# Mutating a nanobody against an Acinetobacter NIPSNAP protein

The target is a NIPSNAP family protein from Acinetobacter, possibly a single domain of it, and the binder is a 116-residue nanobody.

Target sequence: MIYQLRIYTLKSKEAAQTYLKIWEKHVESLSKFNIKTHAVYLDQATECQVIALVSYEDRSDPNEVTKQYMNSSEFHKDMKGFDFSNFINVEEKILIESSFKLSN

Starting nanobody: EVQLQASGGGLVQAGGSLRLSCAASRSVASFMSLGWYRQAPGKQRELVASIIGFRGTDYPDSVKGRFAISRDNAENTVYLQMNSLKPEDTAVYYCNTEDSYGNEFWGQGTQVTVSS

Predicted structure:
Amino acid sequence: MIYQLRIYTLKSKEAAQTYLKIWEKHVESLSKFNIKTHAVYLDQATECQVIALVSYEDRSDPNEVTKQYMNSSEFHKDMKGFDFSNFINVEEKILIESSFKLSN
Amino acid sequence: EVQLQASGGGLVQAGGSLRLSCAASRSVASFMSLGWYRQAPGKQRELVASIIGFRGTDYPDSVKGRFAISRDNAENTVYLQMNSLKPEDTAVYYCNTEDSYGNEFWGQGTQVTVSS
């Protein structure tokens, strides 16, 4: 699998909490595009960042699959009523998995 | 209701540049997507630039590297910078927005004419 870290910086704690709740919908809608969600967090220090770990199928193009998702009715339904001016920044990092295995 | 007003079109020689503007009656920062389309006589309207949410821009191969979409939230305006213009870019250009409720809004077109 191809792993990606996504960091969404929102303009307020309230906006971040709202977007965190939207991620409950994203978990299901992303899976319809073969994007698996492994974890979703809110940063503790500011509570203004939503942080998600996702993965894509091998041989997929993460940029193209994410574009298809964001043009989809599933994404539009998830985001219904959300004010997009709440987003300050989005960082995305494709990850190399370590060679060691996590125990148990 | 959202009103969009496109402007900045005109006549330019091949190799030249133009910047189109689209003024919105409300904040452009709140829209889910912003886009520019063009339509040449006898052809279907085609997307030439888009911004989807907080993510990057998207362009068809025919304009990639030559056109750039941007927005100015303070001015409630979306821009299309068009560089290295070709006669094939001659068309009426339209701006479009979509909100998070699925409503689409279209501006009136502005004519761009590129002479050889």

The site combines helical residues, including M70, F75 and F84, with a loop around G81 and strand residues such as V90 and E92. Numbering runs sequentially along each chain, without an antibody scheme.

All structures and binding effects here are computed, and would need experiments to confirm them. Each mutant is built from and compared with the reference, the best design so far, which begins as the starting nanobody.

## E98D/S100F

Problem: How would predicted binding shift if the nanobody took on E98D/S100F?

Solution: It would likely weaken. In the reference's CDR3, E98 only grazes target H76, while S100 rests against target K80 and hydrogen-bonds to the backbone of G81 and F82. Phenylalanine is much bulkier and has no hydroxyl, so it may suit that loop poorly. The mutant has no reliable pose to confirm this.

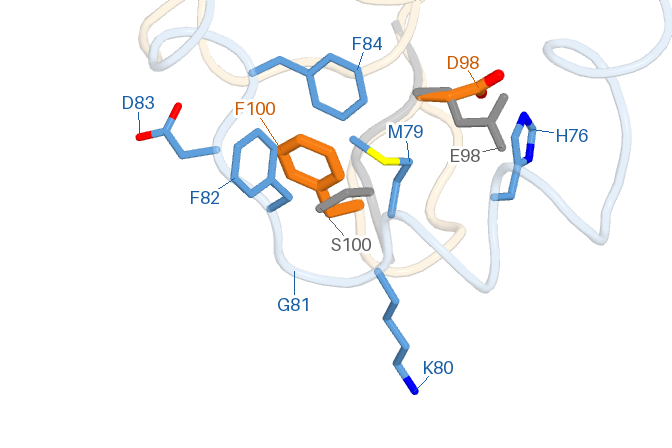
S100F and E98D laid onto the earlier pose near target H76, K80, G81 and F82, with old side chains gray, new ones orange and target residues blue. Only one of the repeated predictions is pictured each time, with dashes for its possible hydrogen bonds; a bond that most other predictions lack is treated as absent in the text.

## D58G/S100V

Problem: Is D58G/S100V an upgrade over the reference?

Solution: No, it is a predicted downgrade. Glycine removes the CDR2 carboxylate that forms a salt bridge with target K67, and valine removes the hydroxyl beside the target's G81 loop. Either loss could matter, and the mutant cannot be placed with confidence.

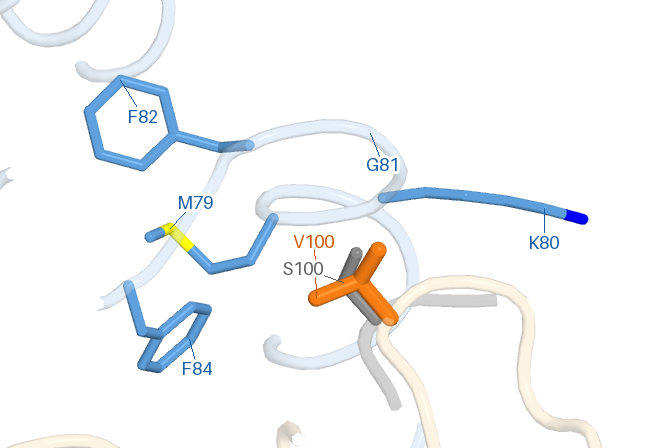
S100V beside target K80, G81 and F82.

## I52V/Y101F

Problem: Compared with the reference, is I52V/Y101F expected to improve binding?

Solution: No, predicted binding is on a par, and the reference stays. In CDR2, the shorter V52 still reaches target M70. In CDR3, F101 keeps the tyrosine's contact with target G81 but loses K80, while binder D58 gains packing against K67. Trimming a methyl group and a hydroxyl here appears tolerable.

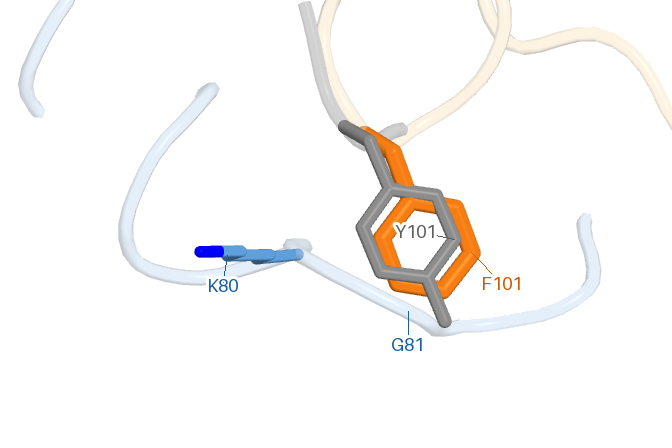
Y101F beside target K80 and G81.

## R55K/D58Y

Problem: Would you keep R55K/D58Y or drop it?

Solution: Drop it; modelled binding suffers. In the reference's CDR2, R55 lies against target T66 and M70 and pairs with E92, while D58 pairs with K67. Lysine keeps the positive charge with less reach, but tyrosine cannot form a salt bridge. No dependable pose emerges to show which mutation hurts.

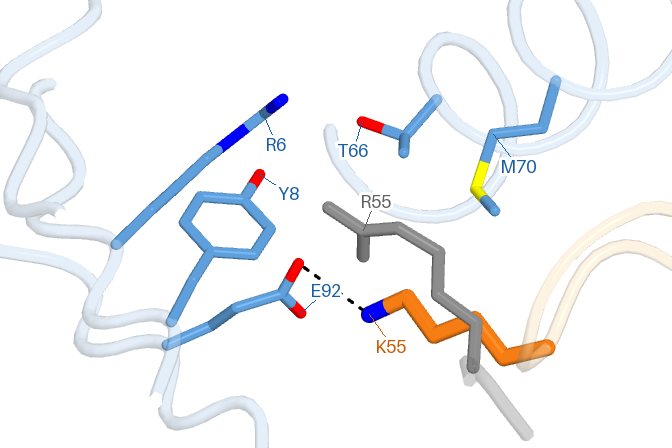
R55K near target T66, M70 and E92.

## A29L/M32D

Problem: Is A29L/M32D expected to strengthen binding?

Solution: No, it probably weakens it. In the reference's CDR1, A29 touches target S85 and shares a backbone hydrogen bond with it, while M32 nestles against target F75, H76 and F84. Burying a charged aspartate among those rings is plausibly costly, though the larger leucine may contribute and the mutant's pose is uncertain.

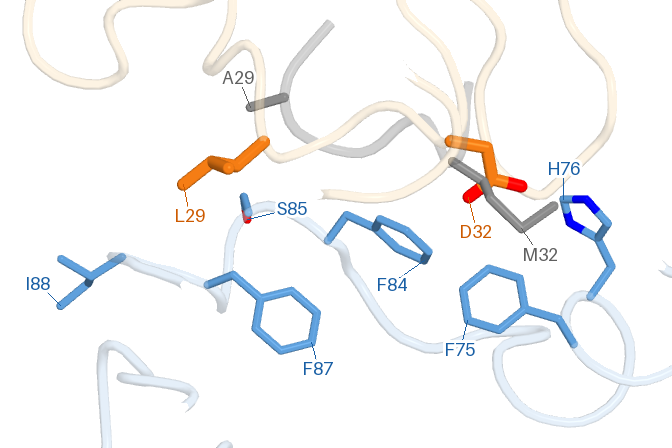
M32D and A29L near target F75, H76, F84 and S85.

## R55F/G56M

Problem: What would happen to computed binding with R55F/G56M?

Solution: It would probably strengthen greatly, and this mutant becomes the reference. F55 gives up the arginine's salt bridge to target E92 and its contact with T66, and lies against M70 and V90. Where glycine made no lasting contact, M56 covers target T66, K67 and M70. Binder F54 also trades target Y8 for I88 and N89.

Burying more nonpolar surface around M70 seems to outweigh the lost charge pair, although the two mutations share the credit.

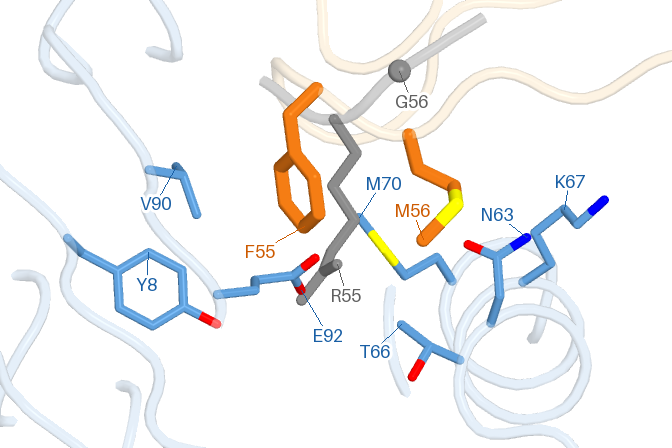
R55F and G56M among target T66, K67, M70, V90 and E92.

## A29Y/I52L

Problem: Does A29Y/I52L count as an upgrade?

Solution: No, it is a downgrade in the prediction. Y29 keeps the backbone hydrogen bond to target S85 but loses alanine's packing there. L52 keeps target M70 and adds N71. The small alanine may fit better, but these modest contact changes do not clearly explain the decline.

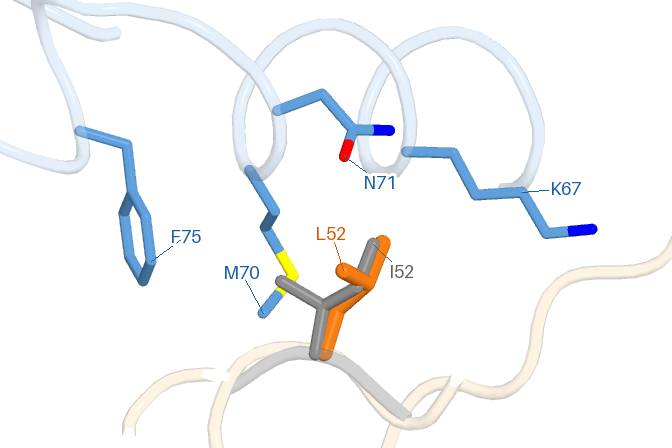
I52L near target K67, M70, N71 and F75.

## S30G/F55G

Problem: Set against the reference, is S30G/F55G expected to bind better?

Solution: No, predicted binding declines. In CDR1, G30 forms a backbone hydrogen bond with target F84, which serine only brushed. G55, however, loses the ring's contacts with target M70 and V90.

The neighbors adjust: binder F54 swaps target I88 and N89 for Y8 and M70, binder M32 leaves F75, and binder D58 gains a hydrogen bond to N71. Glycine's flexibility may add to the cost of the lost packing.

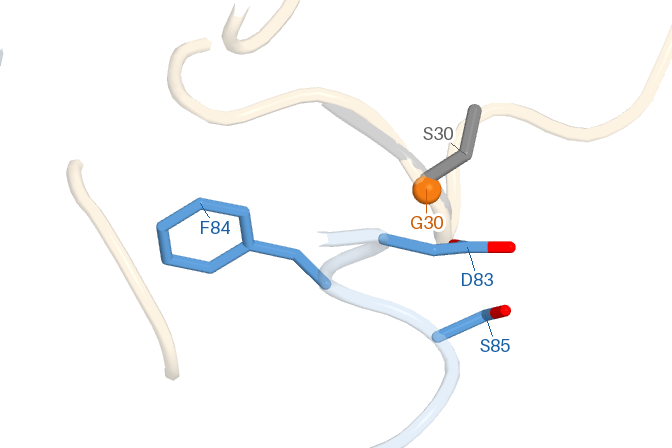
S30G beside target D83, F84 and S85.

## F54K/Y101L

Problem: Should F54K/Y101L be kept or dropped?

Solution: Drop it; computed binding suffers badly. In CDR2, F54 covers target F87, I88, N89 and V90, whereas K54 only skims F87 and I88. L101 scarcely reaches target K80 and G81, where tyrosine packed. CDR1 also loses packing against target S85 and F75. A charge probably suits the largely hydrophobic patch poorly, but both edges of the interface loosen together.

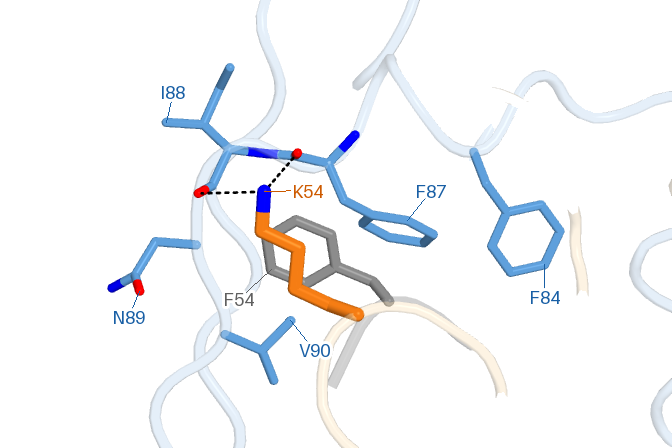
F54K near target F87, I88, N89 and V90.

## V28I/M32L

Problem: Is V28I/M32L predicted to strengthen binding?

Solution: Yes, it is, and this mutant is the new reference. CDR1 position 28 has no persistent target contact before or after. L32 keeps target H76 and F84 but lets go of F75. Binder D58 gains a hydrogen bond to target N71 and binder E98 gains one to H76, while S100 loses its packing on K80. The more compact leucine may let its neighbors settle, though an indirect effect of I28 is also possible.

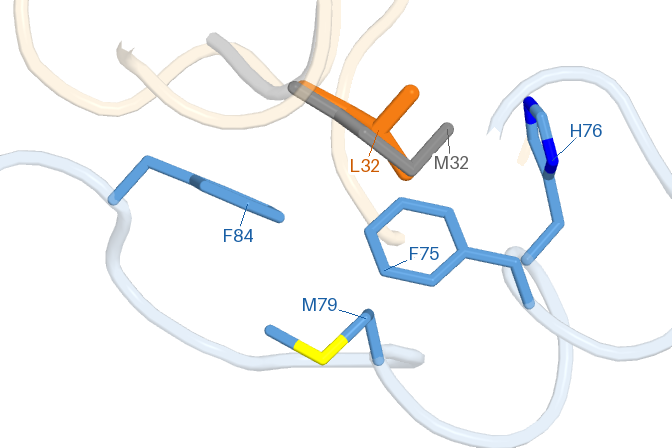
M32L among target F75, H76, M79 and F84.

## F31E/L32F

Problem: How would modelled binding respond to F31E/L32F?

Solution: It would likely weaken. In CDR1, position 31 only brushes target F84 with either side chain. F32 adds target F75 and M79 to leucine's contacts with H76 and F84, so touching more residues does not guarantee improvement. The ring may crowd the site, or glutamate may unsettle CDR1; the contacts do not decide it.

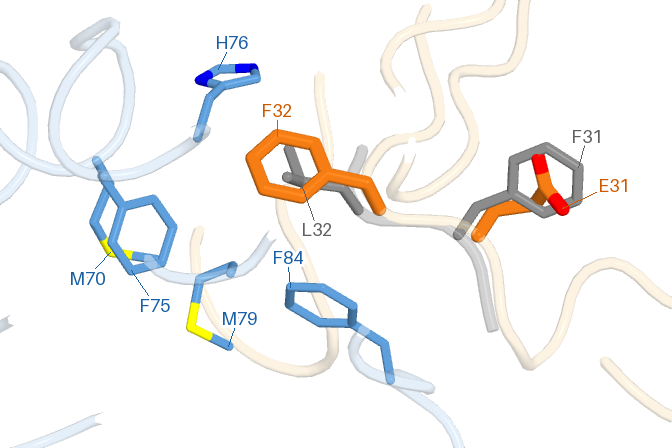
L32F and F31E near target F75, H76, M79 and F84.

## I52A/S100T

Problem: Is I52A/S100T a step up from the reference?

Solution: No, it is predicted to be a large step down, with no trustworthy pose. Alanine removes most of the side chain that meets target M70. The reference's S100 hydrogen-bonds to the backbone of target G81 and F82 and fits against G81 and F84. Threonine retains a hydroxyl, but its extra methyl may not fit that space.

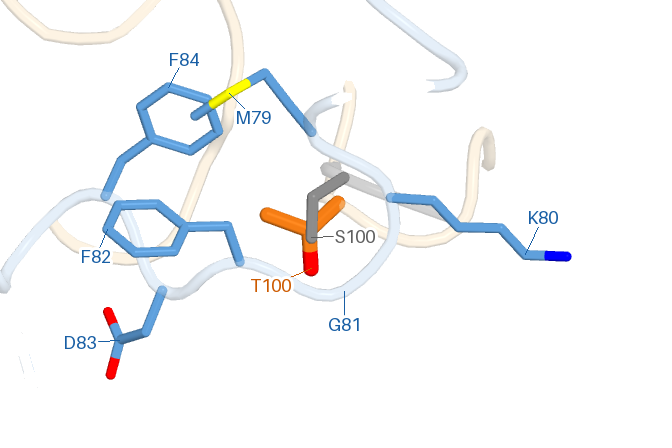
S100T laid onto the earlier pose near target G81, F82 and F84.

## F54L/F55V

Problem: Does F54L/F55V improve on the reference's predicted binding?

Solution: No, modelled binding is about level, so the reference stays. L54 holds target F87, N89 and V90, losing only I88. V55 loses M70 and V90, while binder S100 regains target K80. Position 54 apparently need not be aromatic. Losing the ring at 55 costs little in this pairing, which hints that M56 supplies much of the useful packing nearby.

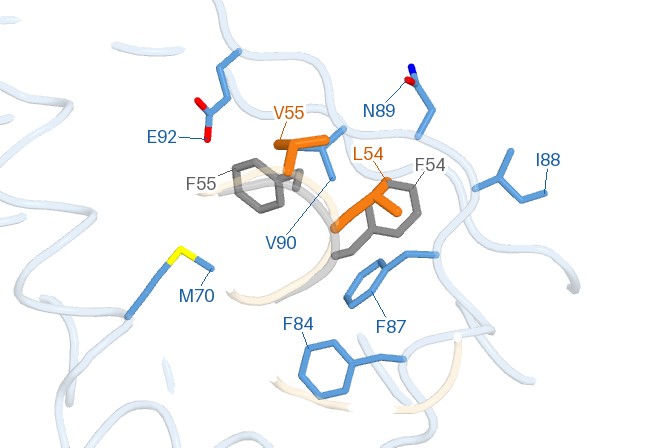
F54L and F55V near target M70, F87, N89 and V90.

## G53Y/F54Y

Problem: Would you keep or drop G53Y/F54Y?

Solution: Drop it; predicted binding falls sharply. In CDR2, G53 only grazes target M70 and F84, whereas Y53 presses against M70, F75, F84 and F87. Y54 leaves the F87 to V90 stretch for target S85.

Binder F55 moves from M70 onto F87 and N89, M56 loses T66, and A29 loses its hydrogen bond to S85, although L32 gains F75. The bulk at 53 may be pushing the loop out of place.

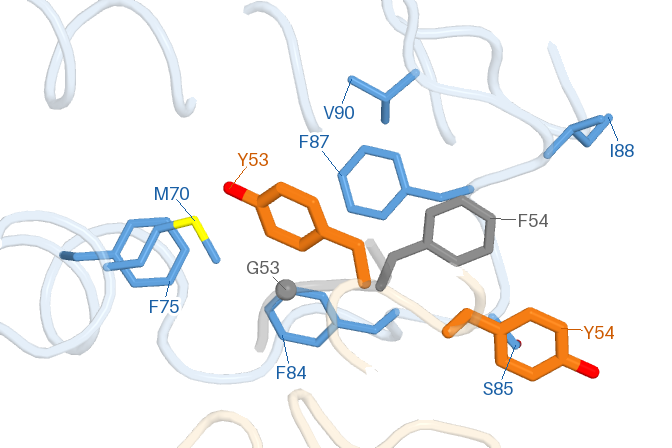
F54Y and G53Y near target M70, F75, F84, S85 and F87.

## L32E/S100H

Problem: Is L32E/S100H expected to tighten binding?

Solution: No, it probably weakens it greatly, and no convincing pose is found. Glutamate puts a charge where leucine meets target H76 and F84, and histidine puts a ring where serine fits against the target's G81 loop. Both echo earlier losses at these positions, though neither mutation is tested alone.

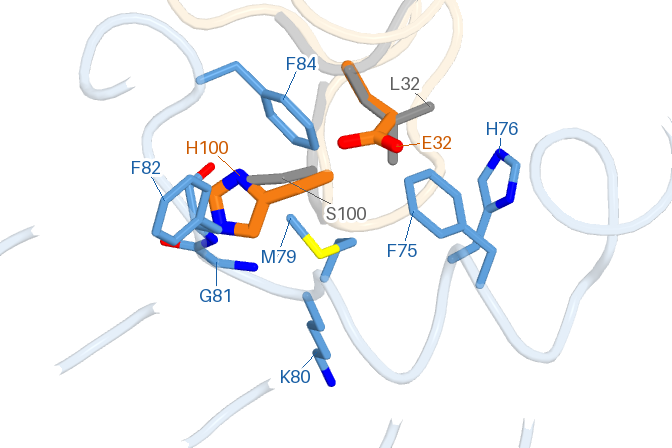
S100H and L32E laid onto the earlier pose near target H76, G81, F82 and F84.

## G53A/F55Y

Problem: How would predicted binding change with G53A/F55Y?

Solution: It would probably strengthen, making this mutant the reference. A53 reaches target F75, which glycine did not. Y55 keeps M70 and V90, adds packing against E92, and hydrogen-bonds to target R6 and E92. Binder F54 loses I88. A methyl seems to fill a small gap while the hydroxyl finds polar partners, and either or both could explain the gain.

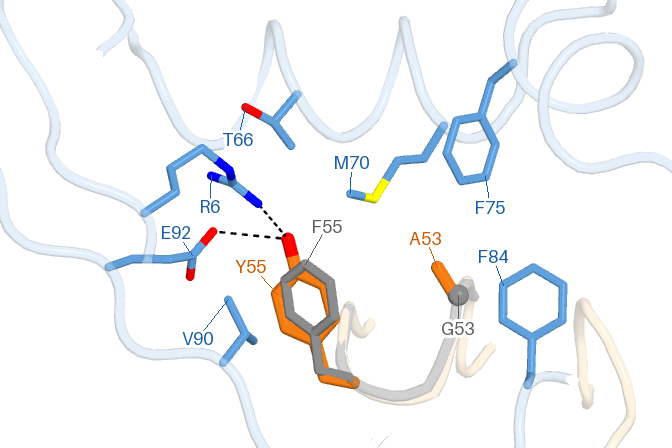
F55Y and G53A among target R6, M70, F75, V90 and E92.

## What this target wants from a binder

The best design carries V28I/M32L/G53A/R55Y/G56M. It has a confidently modelled interface and is predicted to bind far better than the starting nanobody.

Final sequence: EVQLQASGGGLVQAGGSLRLSCAASRSIASFLSLGWYRQAPGKQRELVASIIAFYMTDYPDSVKGRFAISRDNAENTVYLQMNSLKPEDTAVYYCNTEDSYGNEFWGQGTQVTVSS

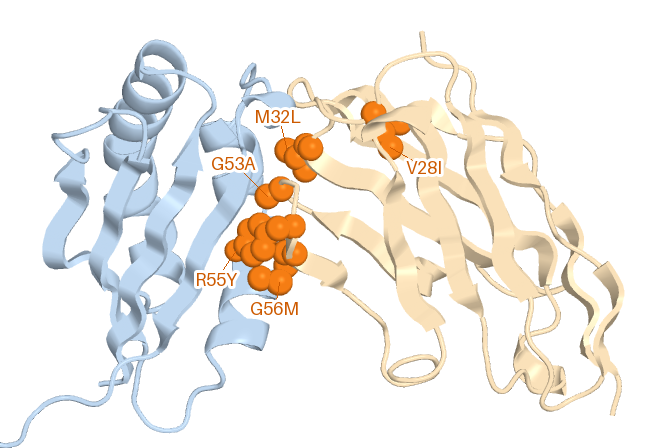
The whole final complex, with the target pale blue, the binder pale orange and side chains that differ from the start as orange spheres.

The predictions favor a largely hydrophobic CDR2. That means isoleucine or valine at 52 against target M70, a small alanine at 53 against F75, and phenylalanine or leucine at 54 against F87 and V90. Tyrosine at 55 links nonpolar packing with hydrogen bonds to target R6 and E92, and methionine at 56 covers the helix from T66 to M70.

Around that core, they favor a small residue at binder position 29, leucine at 32, serine at 100 and an aromatic ring at 101. Binder D58 and E98 supply polar links to target K67, N71 and H76.

The mutations to avoid appear to be charges at 32 or 54, a bulky ring at 53, very small residues at 52 or 55, loss of D58, and anything larger than serine at 100. Because all mutations come in pairs, each of these preferences remains an inference.